Review of minibinder variants against a DUF1064 domain-containing protein

The binder covered a surface near the C-terminus of a DUF1064 domain-containing protein from Bacillota. That surface comprised a helical stretch with exposed hydrophobic and charged side chains, a short loop, and the strand that followed it.

Target sequence: MPLNGYKSLCQEQQAIIVSSEQGRQHRAINSDRCFVTHYQIDGAVIRTGLRCDYLLINEDKSDAYLIELKGTDIVHAVDQLEATAQTLKQALQNYHIKYRLVHTKARTHALMETKFIKFRQRHGKPGEFLHRENTLEETI

Starting binder sequence: MIKFLIELYNDNSEFLEKIEFEVKITVKEAIKLAEKLAEAIVKERGAELAAIEMERDGNELYGSVLARDKDGNIHIAADIVVKFSDEDEN

Backbone model:
């Protein structure tokens, strides 16, 4: 468990893990019943500076999902994801970090921002970064 | 030589493939080529071009190809990156 000493939302073989904020959700389908640990990062793990909303760990597959639930400011959201990954770099060094962004309808200009393009390029391995409007559901 | 890097995405913004090539053109011609490629990409998938704008950052140009499908939904169909040297500018 990479964040030993922090309170997690769950530490079990839960079938579905939901990270939500204001009608936006990430839904992790745990069909293999892996051992998962789910943290609220904002306000609990990281209390100052840029941070994303949630961390979901699949201990059996060594995957660490950094999850941001954002309104319209997707450019700031990727800054939050990068900053969280950097802050937790040592704690997550044995995990494959995956980035997840769930947002409302983004403005066309925001989708075209160079910073967002660069984030997609930097994290362009298949499955490394996913973003969706309103709900992102995936099998972990 | 001016280098193009194009990353294609499906309707769910999932990576499909990467296309790279080099061409001997000016930076101004590369911007026009990127716009033509954007139109071709969205047309091939049966969508309309919603937006493309190449933005310069140093010796690179960045642009996202935004497509509008038949239902009016916008998605990222591709990213186009153009890399060039100071010599390629003039």
């Amino acid at each position: 468990m990479p964040l030993n000493g922090y309170k997690s939302l769950c530490q079990e073989q839960q079938a579905i893990i939901v990270s939500s904020e204001q009608g936006r959700q990430h839904r992790a389908i745990n069909s293999d019943r892996c051992f998962v640990t789910h943290y609220q990062i904002d306000g609990a793990v990281i209390r100052t500076g840029l941070r994303c909303d949630y961390l979901l760990i699949n201990e059996d597959k060594s995957d660490a999902y950094l999850i941001e639930l954002k309104g319209t400011d997707i450019v700031h959201a990727v800054d939050q994801l990068e900053a969280t990954a950097q802050t937790l770099k040592q704690a997550l060094q044995n995990y494959h970090i995956k980035y997840r962004l769930v947002h409302t309808k983004a403005r066309t200009h925001a989708l075209m921002e160079t910073k967002f393009i660069k984030f997609r390029q930097r994290h362009g391995k298949p499955g490394e970064f996913l973003h969706r409007e309103n709900t992102l559901e995936e099998t972990i | 030589m001016i280098k193009f890097l194009i990353e294609l995405y499906n309707d769910n913004s999932e990576f499909l493939e990467k296309i790279e090539f080099e061409v001997k053109i000016t930076v101004k011609e590369a911007i026009k080529l990127a716009e033509k490629l954007a139109e071709a990409i969205v047309k091939e998938r049966g969508a309309e071009l919603a937006a493309i704008e190449m933005e310069r950052d140093g010796n690179e140009l960045y642009g996202s190809v935004l497509a509008r499908d038949k239902d009016g939904n916008i998605h990222i169909a591709a990213d186009i990156v153009v890399k060039f040297s100071d010599e390629d500018e003039n």

All structures and changes in binding described here were computed, not measured in the laboratory.

The site ran from target T108 to R132. The binder had 90 residues, so every higher number belongs to the target. In the starting design, the binder's sheet lay against the helical stretch, with A51, Y62, S64, L66 and I76 covering a patch around target L111, M112 and I117. Binder D57 and D79 formed salt bridges with target K118 and R120, and a binder loop containing N12, S13 and E14 met target H131 and R132. Each step altered the best design so far, called the template, and was compared with it.

1. The K83->E variant's affinity for the target was estimated to be far lower than that of the template. K83, on the binder's sixth strand, had no steady target contact, yet the variant could not be placed on the target with confidence. The contacts did not explain the cost of this charge reversal. K83 was kept.

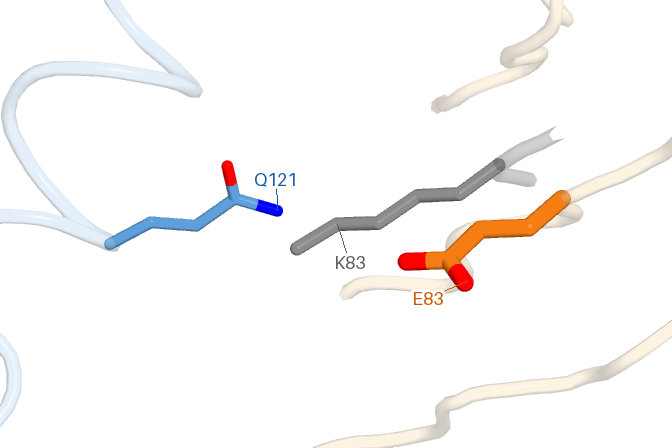
K83->E is shown with target Q121, with the old side chain in gray, the new one in orange and the target in blue. These views use one predicted model apiece and draw its polar contacts as dashes; the text counts only contacts that most of the models share.

2. When L66->D was introduced, predicted binding declined sharply. L66, on the fifth strand, had rested against target T108, L111 and M112, and no reliable complex emerged with aspartate. A short, charged side chain probably suited this largely nonpolar patch poorly. The template was unchanged.

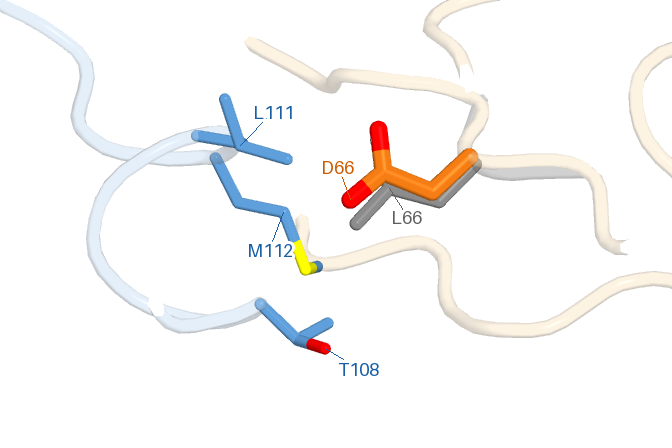
L66->D is laid onto the earlier design's pose, with target T108, L111 and M112.

3. With E14->D and F15->P applied, binding was predicted to be greatly enhanced. In the binder loop, position 14 exchanged a salt bridge with target R132 for a hydrogen bond to the G127 backbone and packing against L130. F15 had only grazed target G124 and P126, whereas proline settled against P126. Binder N12 also gained a hydrogen bond to R132, and S13 one to the H131 backbone. The loop seemed to fit more closely, though this step could not separate the two substitutions. Both entered the template.

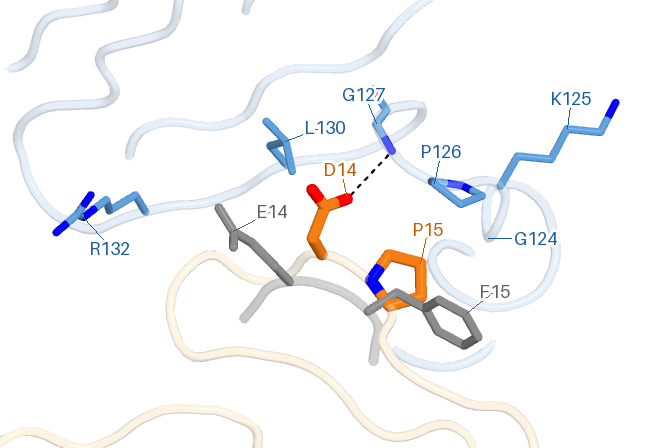
E14->D and F15->P are shown with target G124 to G127, L130 and R132.

4. Together, E7->L and Y62->S strongly disfavored modelled binding. E7, on the first strand, had just reached target Q121, while Y62, on the fifth, had covered T114, I117 and K118. The variant had no dependable placement. Loss of the broad aromatic contact was a plausible cause, but neither substitution was tested alone, and neither was kept.

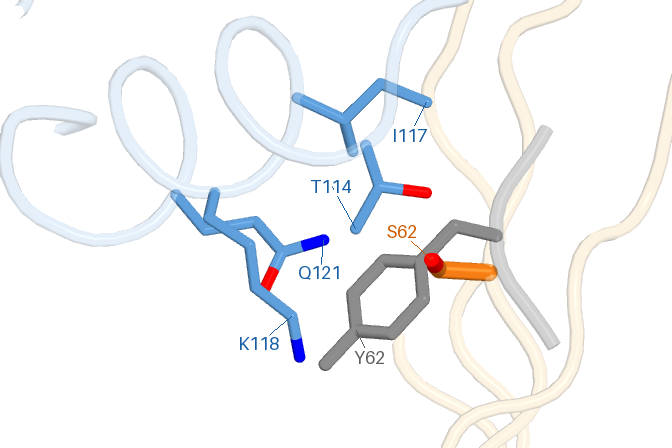
Y62->S is shown with target T114, I117, K118 and Q121.

5. Predicted binding for L66->R was far worse than that of the template. Leucine's contacts with target T108, L111 and M112 gave way to an uncertain complex. Both charges had now fared badly here, suggesting that the patch needed a nonpolar partner. L66 stayed.

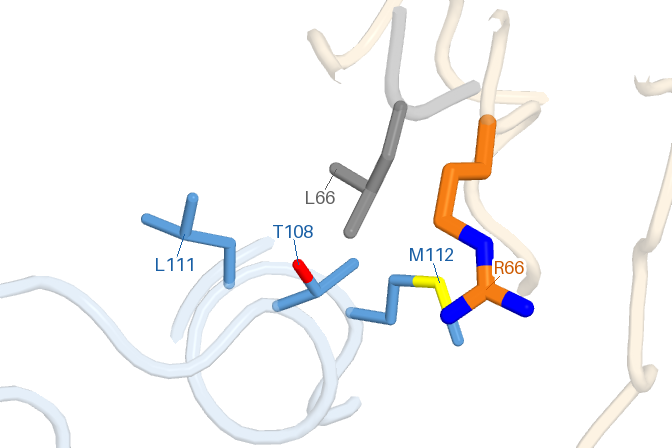
L66->R is shown with target T108, L111 and M112.

6. According to the prediction, E53->L severely impaired recognition of the target. E53 sat in a binder loop and only brushed target M112, and the leucine variant found no convincing position. So slight a contact did not account for the loss, though the acidic group may have mattered indirectly. The substitution was dropped.

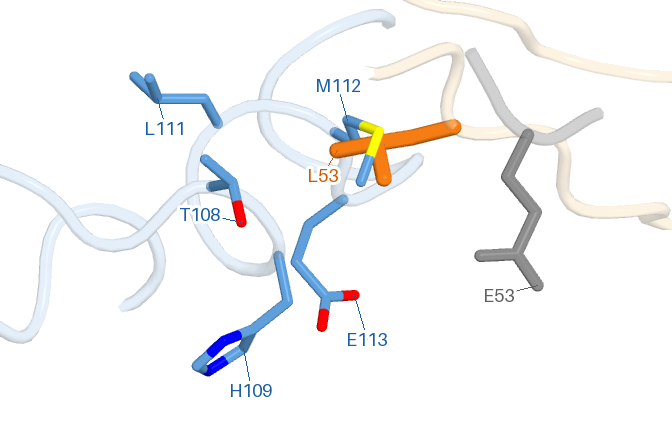
E53->L is laid onto the earlier design's pose, with target T108, H109, L111, M112 and E113.

7. The S64->A variant's affinity was estimated to be higher than that of the template. On the fifth strand, S64 had lain against target M112 and I117 and formed a hydrogen bond with R120. Alanine gave up that bond but retained both packing contacts. A methyl group probably suited these hydrophobic neighbors better than a hydroxyl, which is costly to remove from water. A64 was carried forward.

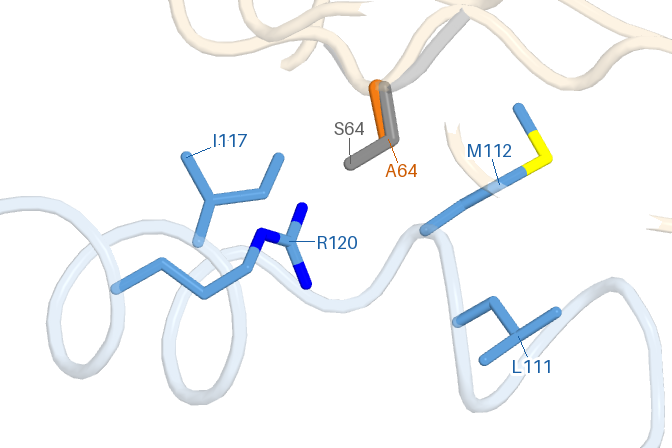
S64->A is shown with target L111, M112, I117 and R120.

8. When S13->H and V81->L were introduced, predicted binding held about steady. Histidine in the binder loop still lay against target H131 but lacked serine's hydrogen bond to its backbone, and binder D14 lost its contacts with G127 and L130. On the sixth strand, leucine met target Q121 as valine had. The contacts did not show why the losses cost so little. The template remained as it was.

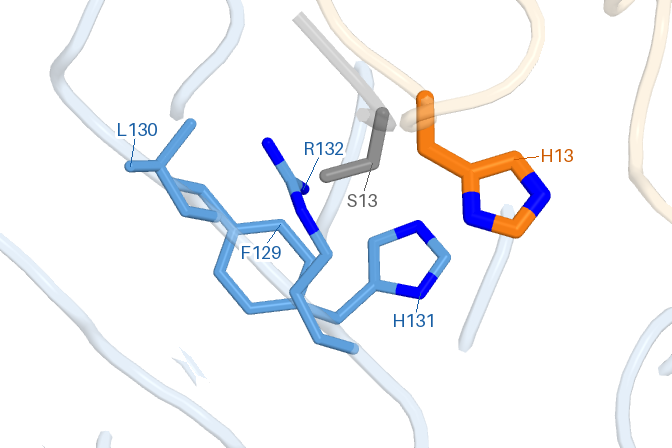
S13->H is shown with target F129, L130, H131 and R132.

9. With E53->V applied, binding was expected to be much reduced. Glutamate had made only marginal contact with target M112, but the valine variant could not be positioned reliably. This second hydrophobic replacement suggested a need for polarity or negative charge in that binder loop. E53 was retained.

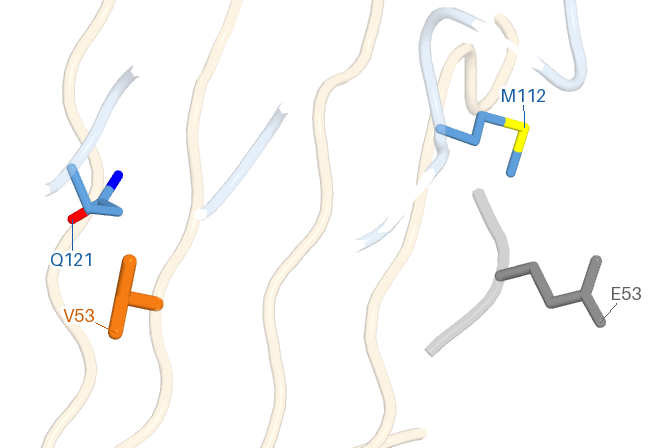
E53->V is laid onto the earlier design's pose, with target M112 and Q121.

10. A64->F, within the binder's sheet, heavily disfavored predicted binding. Alanine had fitted against target M112 and I117, whereas phenylalanine yielded no well-defined complex. The ring was probably too large for the space, however well its nonpolar character matched. The template kept A64.

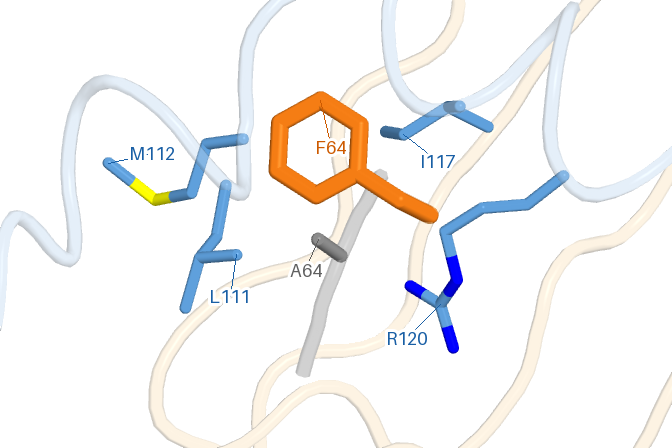
A64->F is shown with target L111, M112, I117 and R120.

11. Computed binding for E53->D was about equal to that of the template. Aspartate, like glutamate, only skimmed target M112. Set beside leucine and valine, this implied that acidic or polar character mattered more than length at this loop position. With no clear gain, it was not adopted.

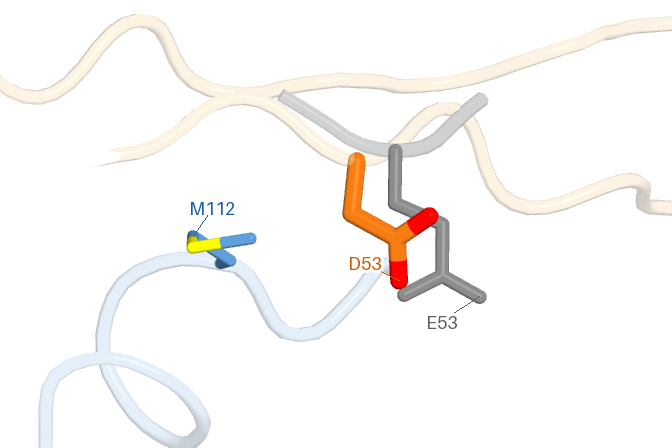
E53->D is shown with target M112.

12. In the prediction, N12->W with I76->S greatly impaired recognition of the target. In the loop, tryptophan replaced asparagine's hydrogen bond to target R132 with packing, and its backbone bonded to that of H131. On the sixth strand, serine scarcely reached target L111 and R120, which isoleucine had covered. Binder Y9 gained a hydrogen bond to Q121, and S13 bonded to the H131 side chain instead of its backbone. Lost hydrophobic cover or a shifted loop could have been responsible. Both substitutions were set aside.

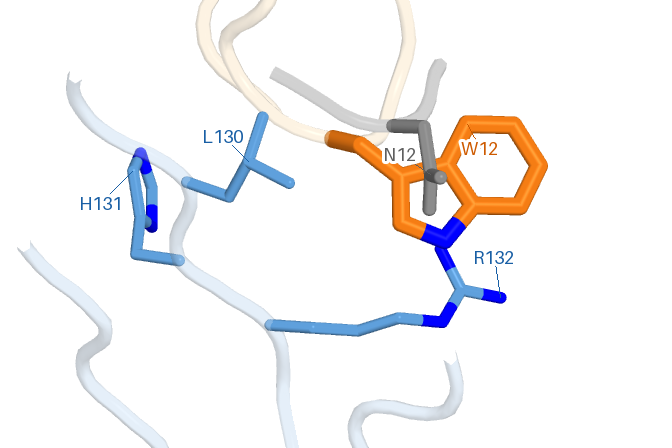
N12->W is shown with target L130, H131 and R132.

13. The I52->M variant's affinity was estimated to be close to that of the template. Either side chain at this loop position made only glancing contact with target M112, so exchanging one hydrophobic residue for another probably changed little at the interface. I52 stayed.

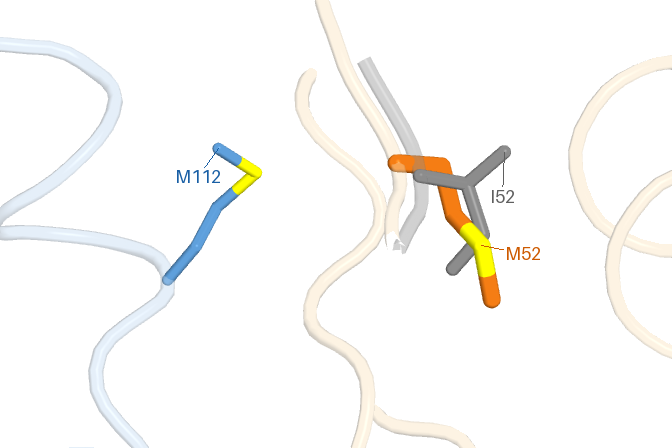
I52->M is shown with target M112.

14. When P15->F was introduced, restoring the starting residue, modelled binding improved. Proline had contacted only target P126, but phenylalanine now spread across G124, K125 and P126, and binder E7 gained packing against Q121. The ring had hardly touched this target loop in the starting design, so D14 may have helped to position it. The result also suggested that the gain in step 3 came from E14->D. F15 joined D14 and A64 in the template.

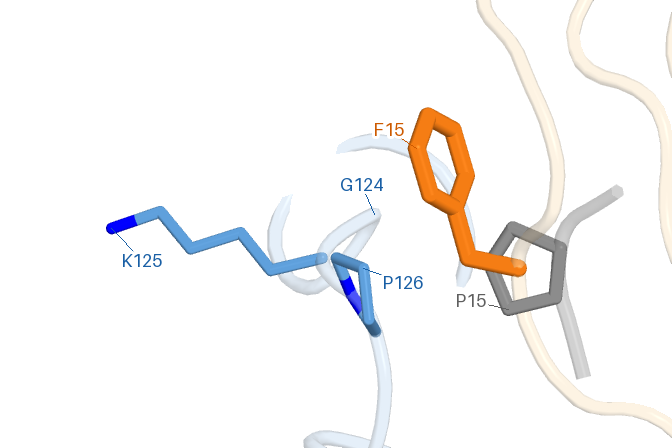
P15->F is shown with target G124, K125 and P126.

15. With E7->N and A64->W applied, predicted binding was sharply reduced. E7 had rested on target Q121 and A64 on M112 and I117, and the variant's placement was unresolved. Crowding by tryptophan would agree with the phenylalanine result in step 10, although a contribution from N7 could not be excluded. Neither was kept.

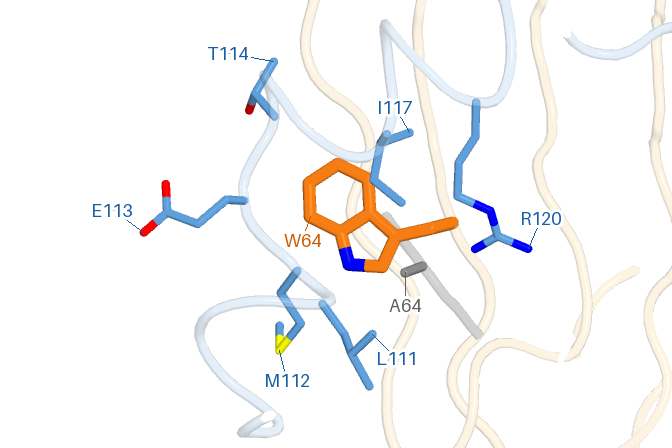
A64->W is shown with target L111 to T114, I117 and R120.

16. S13->N, within the binding loop, was computed to disfavor binding strongly. Asparagine stayed against target H131 but lost the hydrogen bond to its backbone. Binder D14 traded its bond to G127 for a salt bridge with R132, N12 now bonded to R132 through its own backbone, and E7 lost its packing on Q121. The loop appeared to have shifted unfavorably, though similar losses had been tolerated in step 8. S13 was retained.

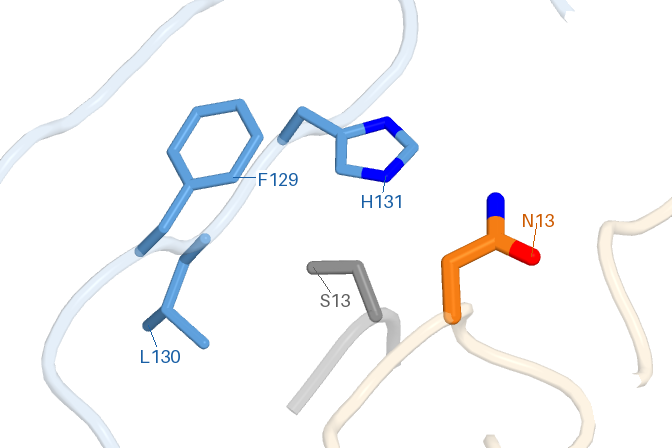
S13->N is shown with target F129, L130 and H131.

17. Expected binding for L5->I with R45->L was worse than that of the template. On the first strand, isoleucine barely reached target Q121, against which leucine had packed. Position 45, in the first helix, had no steady target contact with either residue. Binder Y9 lost its packing on R120, and S13 its bond to the H131 backbone. At target R132, N12 switched to a backbone hydrogen bond and packing, and D14 gained a salt bridge. The decline could not be assigned to either substitution, and both were dropped.

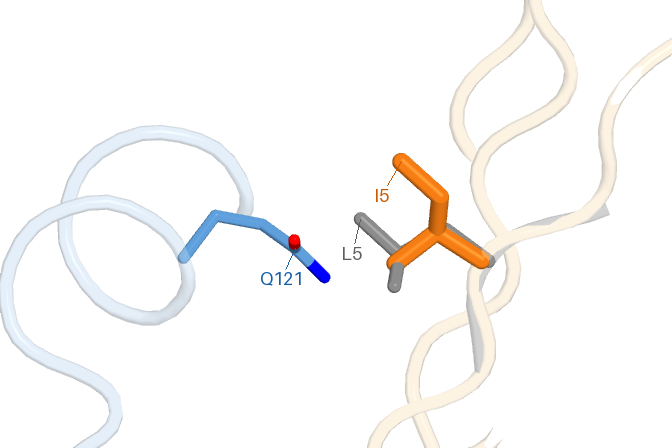
L5->I is shown with target Q121.

18. As modelled, L66->W badly impaired recognition of the target. Where leucine had fitted against target T108, L111 and M112, tryptophan gave no trustworthy arrangement. Hydrophobicity alone seemed insufficient, and the patch probably needed leucine's size and shape as well. The template was unchanged.

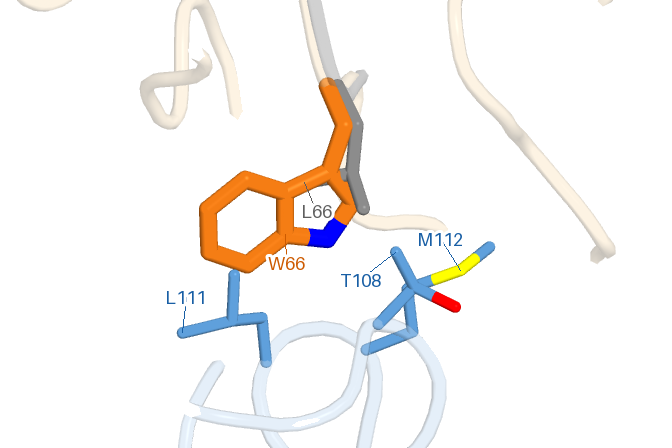
L66->W is laid onto the earlier design's pose, with target T108, L111 and M112.

19. The S13->V variant's affinity was estimated to be far below that of the template. Valine touched target H131 but had no hydroxyl to bond with its backbone. Binder F15 also lost its packing on K125, and I76 its packing on H131. The missing hydrogen bond was at most a partial explanation, since the histidine variant in step 8 lacked it too. S13 stayed.

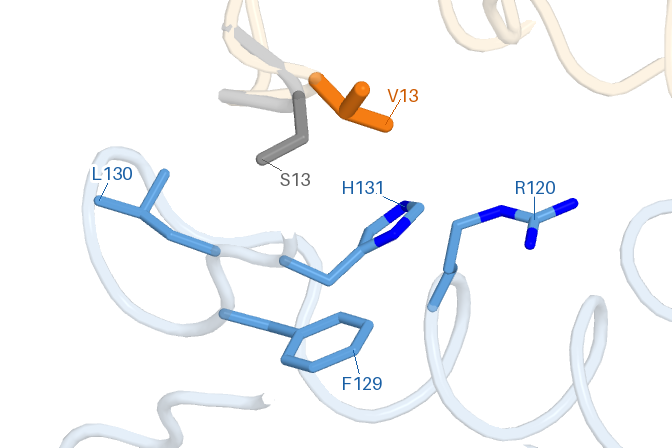
S13->V is shown with target R120, F129, L130 and H131.

The best design overall was the template from step 14, which differed from the start by E14->D and S64->A. It was predicted to bind far better than the starting design, and its interface was modelled with confidence.

Final binder sequence: MIKFLIELYNDNSDFLEKIEFEVKITVKEAIKLAEKLAEAIVKERGAELAAIEMERDGNELYGAVLARDKDGNIHIAADIVVKFSDEDEN

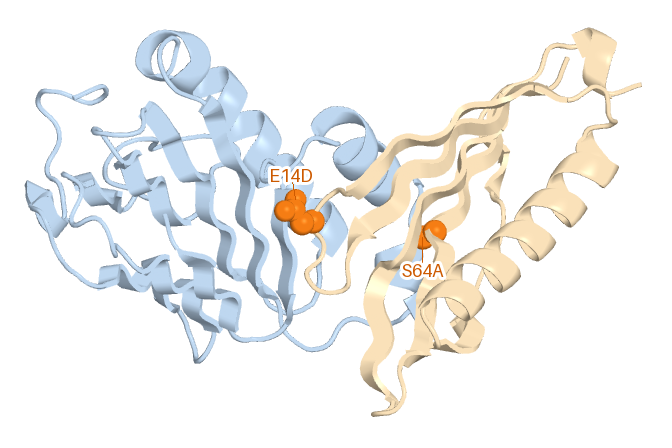
The whole final complex is shown with the target in pale blue, the binder in pale orange and the side chains that differ from the start as orange spheres.

Against the target's helical stretch, the predictions favored a closely fitted nonpolar face on the binder's sheet. That meant a small alanine at position 64, opposite target M112 and I117, and leucine at 66, opposite T108, L111 and M112. Aromatic bulk was disfavored at both positions, as was either charge at 66. Binder Y62, I76 and L5 supplied further packing and appeared worth keeping, although each was changed only alongside another residue. The salt bridges from binder D57 and D79 to target K118 and R120 persisted but were not tested.

Against the target's loop and strand, the predictions favored a small polar serine at binder position 13 beside H131, a short aspartate at 14 reaching the G127 backbone, and phenylalanine at 15 across G124 to P126. Asparagine and valine at 13 were strongly disfavored, while histidine was tolerated in the one variant that paired it with V81->L. Outside the main contacts, the predictions favored an acidic residue over a hydrophobic one at binder position 53, and lysine over glutamate at 83, for reasons the contacts did not reveal.